# Designing a nanobody against an ANTAR domain-containing protein

The target is an ANTAR domain-containing protein from a Dehalococcoidia bacterium.

Target sequence: MKGNTEPRTTETGRLMTTDDLLQALNQVTSTADARALLSRAMRVTGARQHRQLQLSELVQMCEALAVEGGAIQKVAEEIAMSALRD

Starting nanobody, numbered sequentially rather than by an antibody scheme: QVQLVESGGGSAQPGGSLRLSCAVSGSISNIDIAGWFRQAPGKQRELVARIVLSLGVANYADSVKGRFTISRDNGWNTVYLQSNSLKPEDSAVYYCNVNKRIPGTDSFDAYWGQGTQVTVSS

Predicted complex (target, then binder):
């Protein structure tokens, strides 16, 4: 359940969707680039749009995004580290 | 098809250190998360530390944060747990674990070692 929680910041928001990843990426790159990066990562990992990502699935998405380097890599690493807290 | 062999367990005095190792062999492609868990007699198995192998990012149980460090070698064939400032409460059987992603799915196979005993005298 994702009531009033933000991605990566609360216990109740720990399971992210691909929309949550898009929002995080959009903070460091354009919306068009964020969508392209997310789409490529989903093709590589098999993750489905708008579904809650299981831990291994989220980690794989983060690995695929981290290949981009720079700000994208940093965002991906922060998300993956937060997901391991459980 | 994945074999995990823990080593480095044994006895320590309070305040001492042990370095646990987990040798990972076999069909190791697509292993993405490695971790250490522990179980004391009469208690549930609990997470100690996890690492994303490709990224090197790690997280820890609150009870070991600042005292234990998970790491891996360059080839990801060995995962370590450096356990410092040991307390009697750290006494348990320590298990290495890896998750291997099943290609083309959102599922994984979990693999576990047989465990290594850590005993910290009181």
């Amino acid at each position: 359940m994702k009531g009033n929680t933000e991605p990566r910041t609360t216990e109740t928001g720990r399971l992210m969707t691909t929309d949550d990843l898009l929002q995080a990426l959009n903070q460091v790159t354009s919306t068009a680039d964020a969508r392209a990066l997310l789409s490529r990562a989903m093709r590589v990992t098999g993750a489905r749009q708008h579904r809650q990502l299981q831990l291994s699935e989220l980690v794989q998405m983060c690995e695929a995004l981290a290949v981009e380097g720079g700000a994208i890599q940093k965002v991906a690493e922060e998300i993956a580290m937060s997901a391991l807290r459980d | 098809q994945v074999q995990l062999v823990e080593s480095g367990g044994g006895s320590a005095q309070p305040g001492g250190s042990l370095r646990l190792s987990c040798a990972v062999s076999g069909s190791i492609s697509n292993i993405d998360i490695a971790g250490w868990f522990r179980q004391a007699p009469g208690k549930q198995r609990e997470l100690v530390a996890r690492i994303v192998l490709s990224l090197g990012v790690a997280n820890y149980a609150d009870s070991v944060k600042g005292r234990f460090t998970i790491s891996r070698d360059n080839g990801w064939n060995t995962v370590y747990l450096q356990s410092n400032s040991l307390k009697p409460e750290d006494s348990a059987v320590y298990y290495c674990n890896v998750n291997k992603r099943i290609p083309g799915t959102d599922s994984f196979d979990a693999y576990w070692g047989q465990g290594t005993q850590v005993t910290v005298s009181s």

All structures and mutation effects here are inferred from computer predictions, not measured.

## Trial 1

With tyrosine in place of Arg50 and methionine in place of Val52, the nanobody ranks far lower than the starting design, our first baseline. Arg50 normally hydrogen-bonds to the backbone of target Leu84, while Val52 rests against target Val59 and Leu84. Reshaping both CDR2 residues may spoil that fit, although the variant has no reliable predicted placement to confirm it.

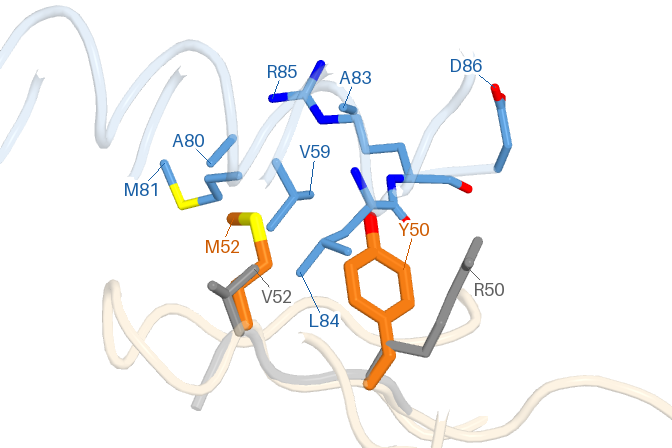
Tyr50 and Met52 overlaid on the baseline pose near target Val59 and Leu84, with old side chains gray, new ones orange and target residues blue. These views use one predicted model apiece and draw its polar contacts as dashes; some don't hold up in repeat predictions, and the text doesn't count them.

## Trial 2

Serine in place of Val52 and glutamine in place of Asn59 make the modelled interaction much weaker. Baseline Asn59 hydrogen-bonds to the backbone of target Met81 and lies against target Leu84 and Arg85. The new arrangement is uncertain, but glutamine's extra carbon could misplace the amide, and serine offers little nonpolar surface.

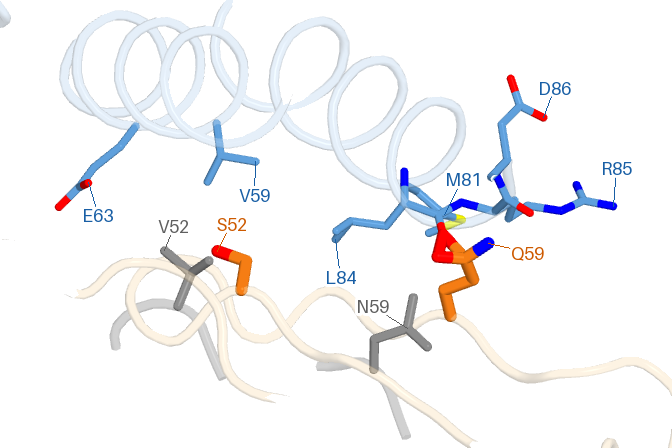
Binder Ser52 and Gln59, with target Val59, Met81, Leu84 and Arg85.

## Trial 3

Methionine in place of Val52, paired with glutamine in place of Asn59, comes out far behind in the prediction. Both mutations lengthen side chains that meet target Leu84, so crowding is plausible, though no dependable pose emerges. Each has appeared before, but never alone, so neither can be singled out.

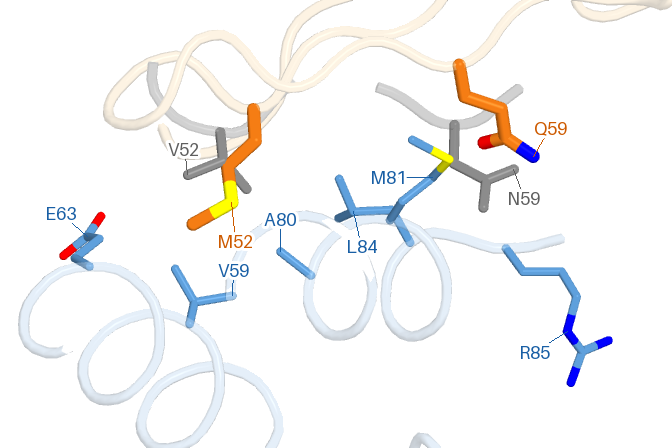
Binder Met52 and Gln59, with target Val59, Met81 and Leu84.

## Trial 4

The nanobody takes aspartate in place of Val57 and tyrosine in place of Ala58, and ranks much lower. Val57 sits against target Glu77 and Met81, whereas Ala58 only grazes the target. Aspartate might be repelled by Glu77, and tyrosine might lack room; the predicted complex is too uncertain to say.

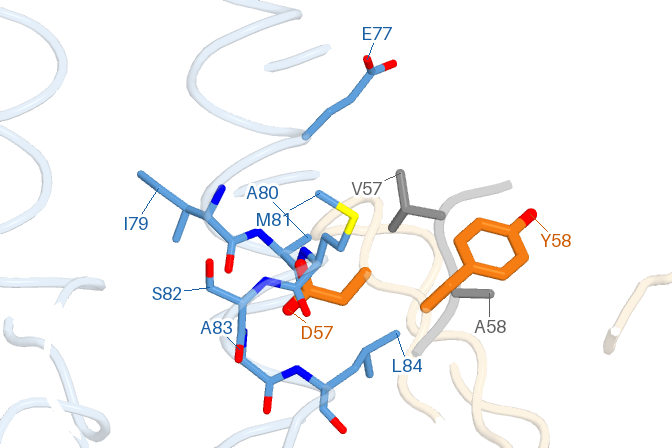
Asp57 and Tyr58 overlaid on the baseline pose, with target Glu77, Met81 and Leu84.

## Trial 5

With aspartate in place of Leu55 and serine in place of Asn59, the modelled interaction weakens sharply. Binder Leu55 leans on target Glu63, so aspartate would bring like charges together. Serine may be too short to reach the backbone of target Met81. Without a trustworthy pose, both explanations remain inferences.

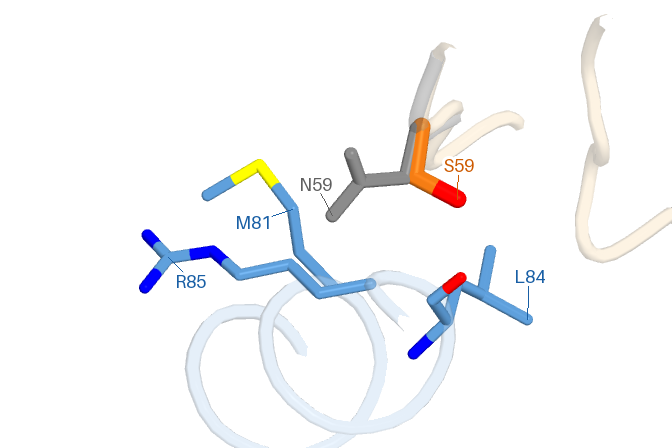
Ser59 overlaid on the baseline pose, with target Met81, Leu84 and Arg85.

## Trial 6

Histidine in place of Val52 and leucine in place of Ser54 leave the design far behind in the prediction. Ser54 hydrogen-bonds to target Glu63, which a leucine side chain cannot do. Histidine would also bring a polar ring to the hydrophobic target pair Val59 and Leu84. How this variant docks is unresolved.

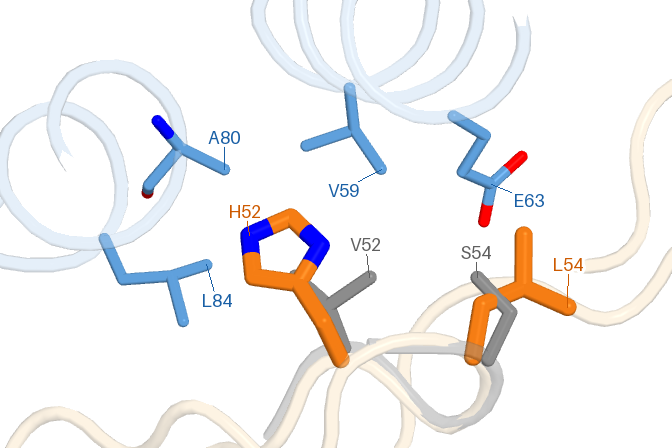
His52 and Leu54 overlaid on the baseline pose, with target Val59, Glu63 and Leu84.

## Trial 7

A variant with valine in place of Ile33 and leucine in place of Ile51 ranks far lower. Ile33, in CDR1, covers target Leu55 and Val59, while Ile51 hardly reaches the target. Lost hydrophobic surface or altered packing within the nanobody could matter, but there is no reliable pose, and the old contacts do not explain so large a drop.

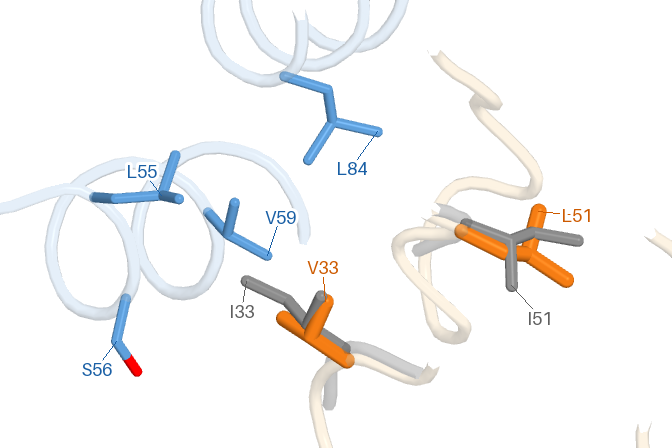
Val33 and Leu51 overlaid on the baseline pose, with target Leu55, Val59 and Leu84.

## Trial 8

With glutamine in place of Asp32 and leucine in place of Val52, the nanobody ranks higher. Where Asp32 hydrogen-bonds to target Ser56, Gln32 bonds to target Glu63. Leu52 keeps the contact with target Val59 but gives up Leu84, and binder Leu55 gains a contact with target Ala66.

Removing a negative charge probably suits this acidic helix, and leucine preserves a branched hydrocarbon at position 52. Their contributions cannot be separated, and both enter the new baseline.

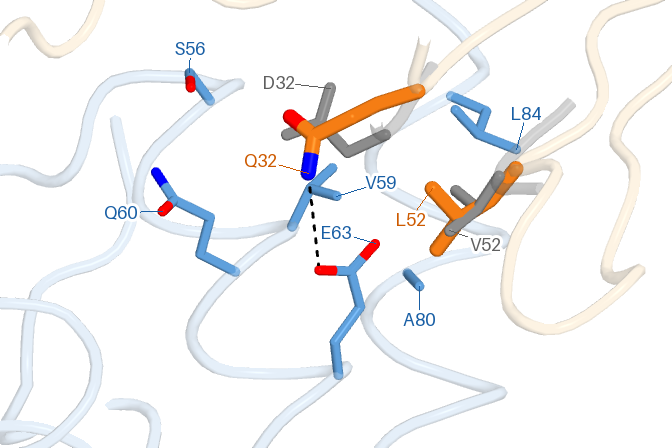
Binder Gln32 and Leu52, with target Ser56, Val59 and Glu63.

## Trial 9

Valine in place of Leu52, together with phenylalanine in place of Val57, greatly weakens the modelled interaction. Baseline Val57 nestles among target Glu77, Ala80 and Met81, where a ring may not fit. The variant cannot be placed with confidence, and because it also undoes Leu52, phenylalanine cannot take all the blame.

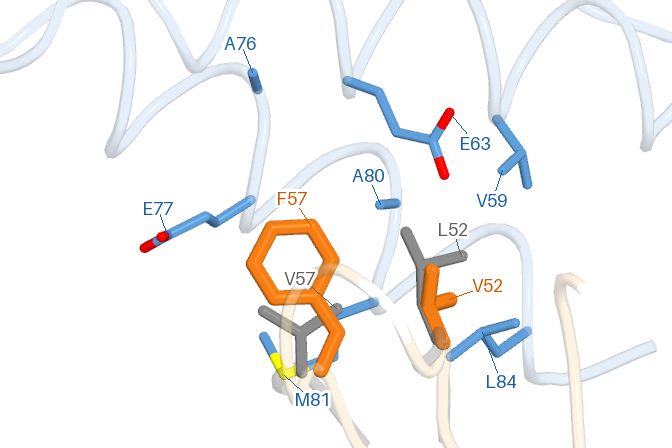
Val52 and Phe57 overlaid on the baseline pose, with target Val59, Glu77, Ala80 and Met81.

## Trial 10

Lysine in place of Leu52 and glutamine in place of Arg101 put the nanobody far behind in the prediction. Lysine would set a charge against hydrophobic target Val59, and glutamine might lose the contact that Arg101, in CDR3, makes with target Gln60. No credible pose is available to check either idea.

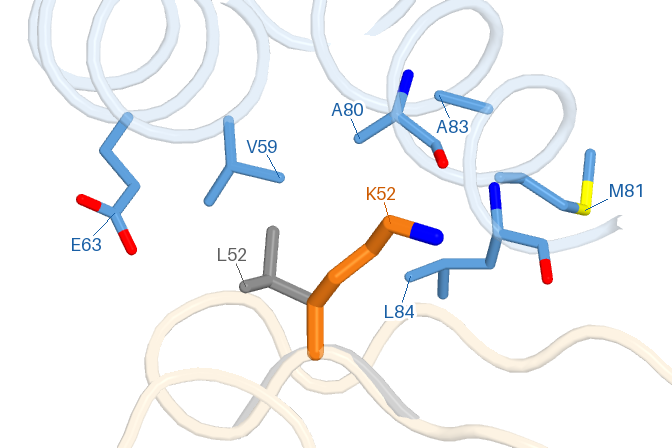
Lys52 overlaid on the baseline pose, with target Val59, Glu63 and Leu84.

## Trial 11

Given lysine in place of Arg50 and glycine in place of Asn59, the design ranks much lower. Lys50 still lies against target Leu84, as arginine does. Gly59, however, merely brushes Leu84, losing the hydrogen bond to the backbone of target Met81 and the contact with target Arg85. This suggests that the asparagine matters, though lysine may contribute to the decline.

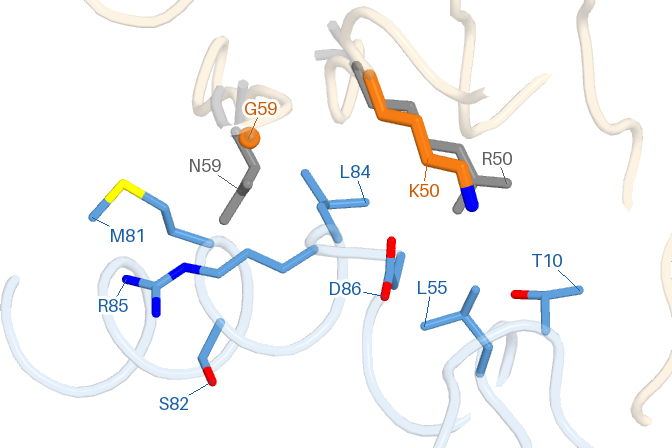
Binder Lys50 and Gly59, with target Met81, Leu84 and Arg85.

## Trial 12

With isoleucine in place of Arg50 and tyrosine in place of Ser54, the modelled interaction gets far weaker. Isoleucine may not reach target Leu84 as arginine does. Tyrosine keeps a hydroxyl, but perhaps holds it too far out to bond with target Glu63. The variant's own geometry remains uncertain.

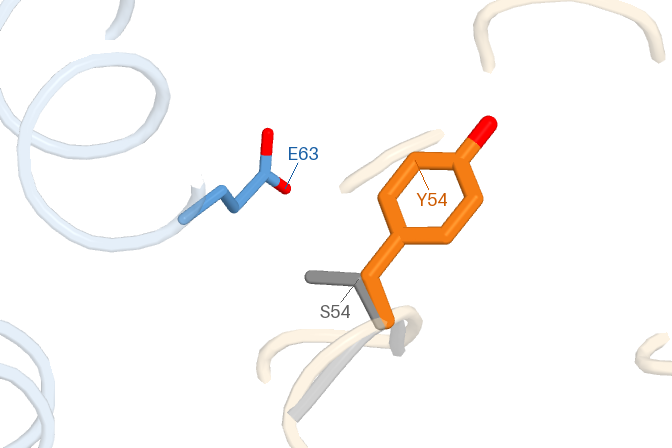
Tyr54 overlaid on the baseline pose, with target Glu63.

## Trial 13

Aspartate in place of Ser54, combined with histidine in place of Asn59, falls far behind in the prediction. Aspartate would confront target Glu63 with a negative charge instead of a hydrogen-bond donor. Histidine may not reproduce asparagine's bond to the backbone of target Met81. Again, no clear docking arrangement emerges.

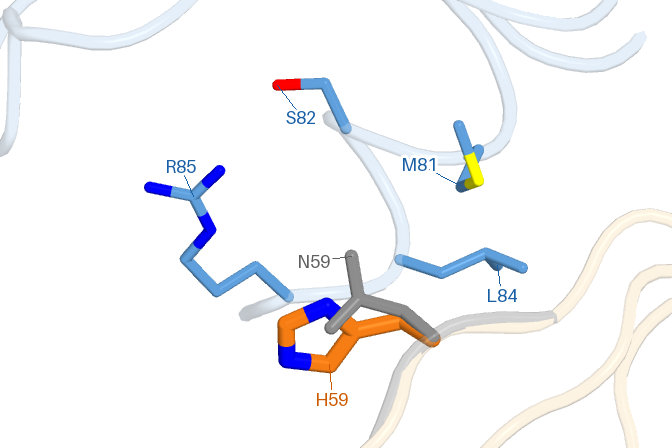
His59 overlaid on the baseline pose, with target Met81, Leu84 and Arg85.

## Trial 14

Serine in place of Asp106 and serine in place of Phe108 make the modelled interaction stronger. Asp106, in CDR3, touches target Gln54 and Glu57, placing two negative charges close together; Ser106 keeps the Glu57 contact without that conflict. Phe108 lies against target Leu55 and Ser56, whereas Ser108 only skims Ser56.

Elsewhere, binder Gln32 now settles against target Ser56 and hydrogen-bonds to its backbone, and binder Ile33 regains contact with target Val59. Less repulsion, less bulk or both may let CDR1 seat better. Both serines join the baseline.

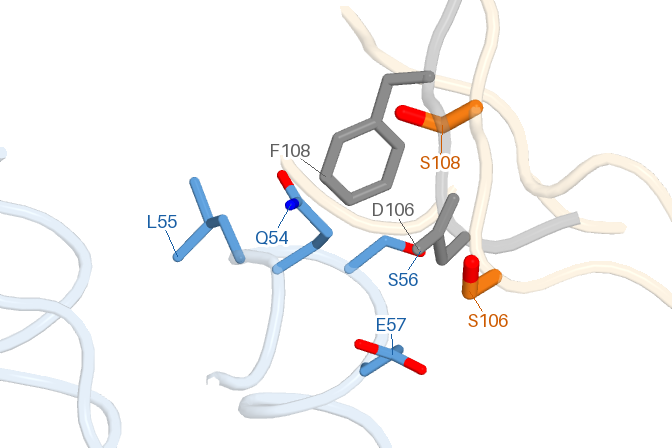
Binder Ser106 and Ser108, with target Gln54, Leu55, Ser56 and Glu57.

## Trial 15

The nanobody with phenylalanine in place of Leu52 and isoleucine in place of Val57 ranks far lower. Both mutations stay hydrophobic but add volume, the first against target Val59 and the second against target Glu77, Ala80 and Met81. Overfilling is a reasonable guess, although there is no dependable structure to show it.

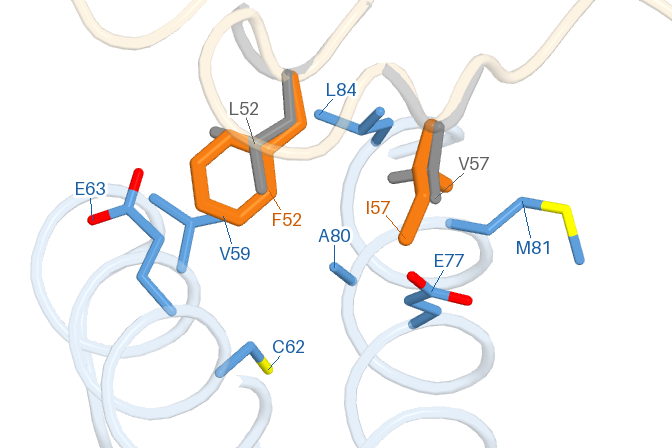
Phe52 and Ile57 overlaid on the baseline pose, with target Val59, Glu77, Ala80 and Met81.

## Trial 16

With leucine in place of Ile33 and serine in place of Asn59, the design comes out behind in the prediction. Ile33 touches target Leu55, Val59 and Leu84, but Leu33 keeps only Leu55. Ser59 still meets target Leu84 and Arg85, yet loses Met81 and its backbone hydrogen bond. The salt bridge between binder Asp62 and target Arg85 also disappears. Any of these losses could contribute.

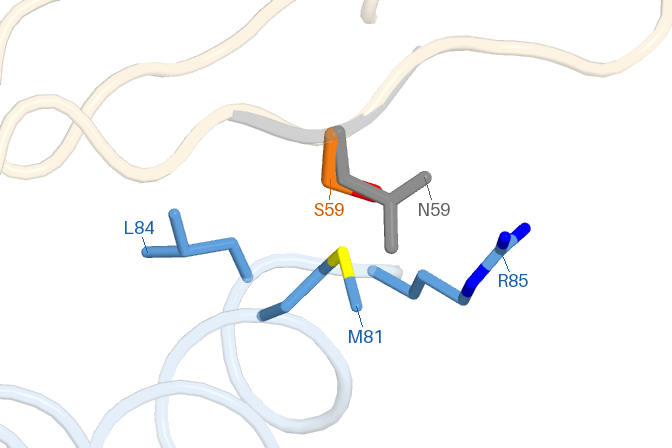
Ser59 with the baseline overlaid on the new pose, beside target Met81, Leu84 and Arg85.

## What this target wants from a binder

The best design comes from trial 14. It carries Gln32, Leu52, Ser106 and Ser108, ranks far higher than the start and has a confidently predicted interface.

Final sequence: QVQLVESGGGSAQPGGSLRLSCAVSGSISNIQIAGWFRQAPGKQRELVARILLSLGVANYADSVKGRFTISRDNGWNTVYLQSNSLKPEDSAVYYCNVNKRIPGTSSSDAYWGQGTQVTVSS

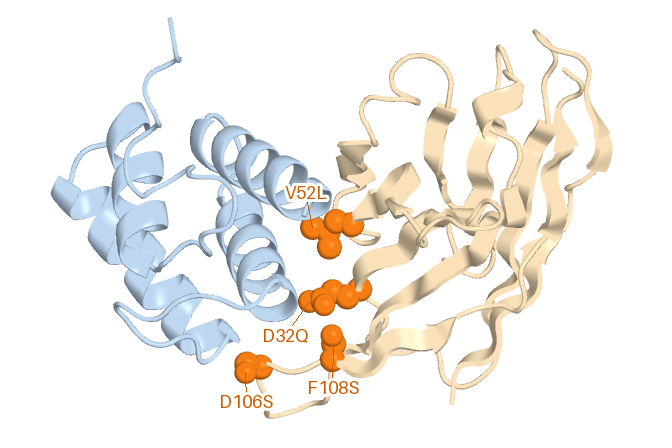
The whole final complex, with the target pale blue, the binder pale orange and the mutated side chains as orange spheres.

The predictions favor a closely fitted hydrophobic center: binder Ile33 and Leu52 against the target patch of Leu55, Val59 and Leu84, binder Leu55 reaching target Ala66, and a compact Val57 beside target Ala80 and Met81.

Around it, they favor hydrogen-bond donors of suitable reach. Binder Gln32 pairs with target Ser56, Ser54 with target Glu63, and Arg50 and Asn59 with the target backbone at Leu84 and Met81, respectively. Binder Arg101 rests on target Gln60, while framework Leu47 and Asp62 engage target Arg85. Small, neutral side chains are favored at binder positions 106 and 108.

The predictions argue against acidic residues facing target Glu57, Glu63 or Glu77, against rings at binder positions 50, 52, 54 and 57, against polar residues at 52, and against replacing Ile33 or Asn59. Because every trial pairs two mutations, these preferences are inferred from combinations, not established residue by residue.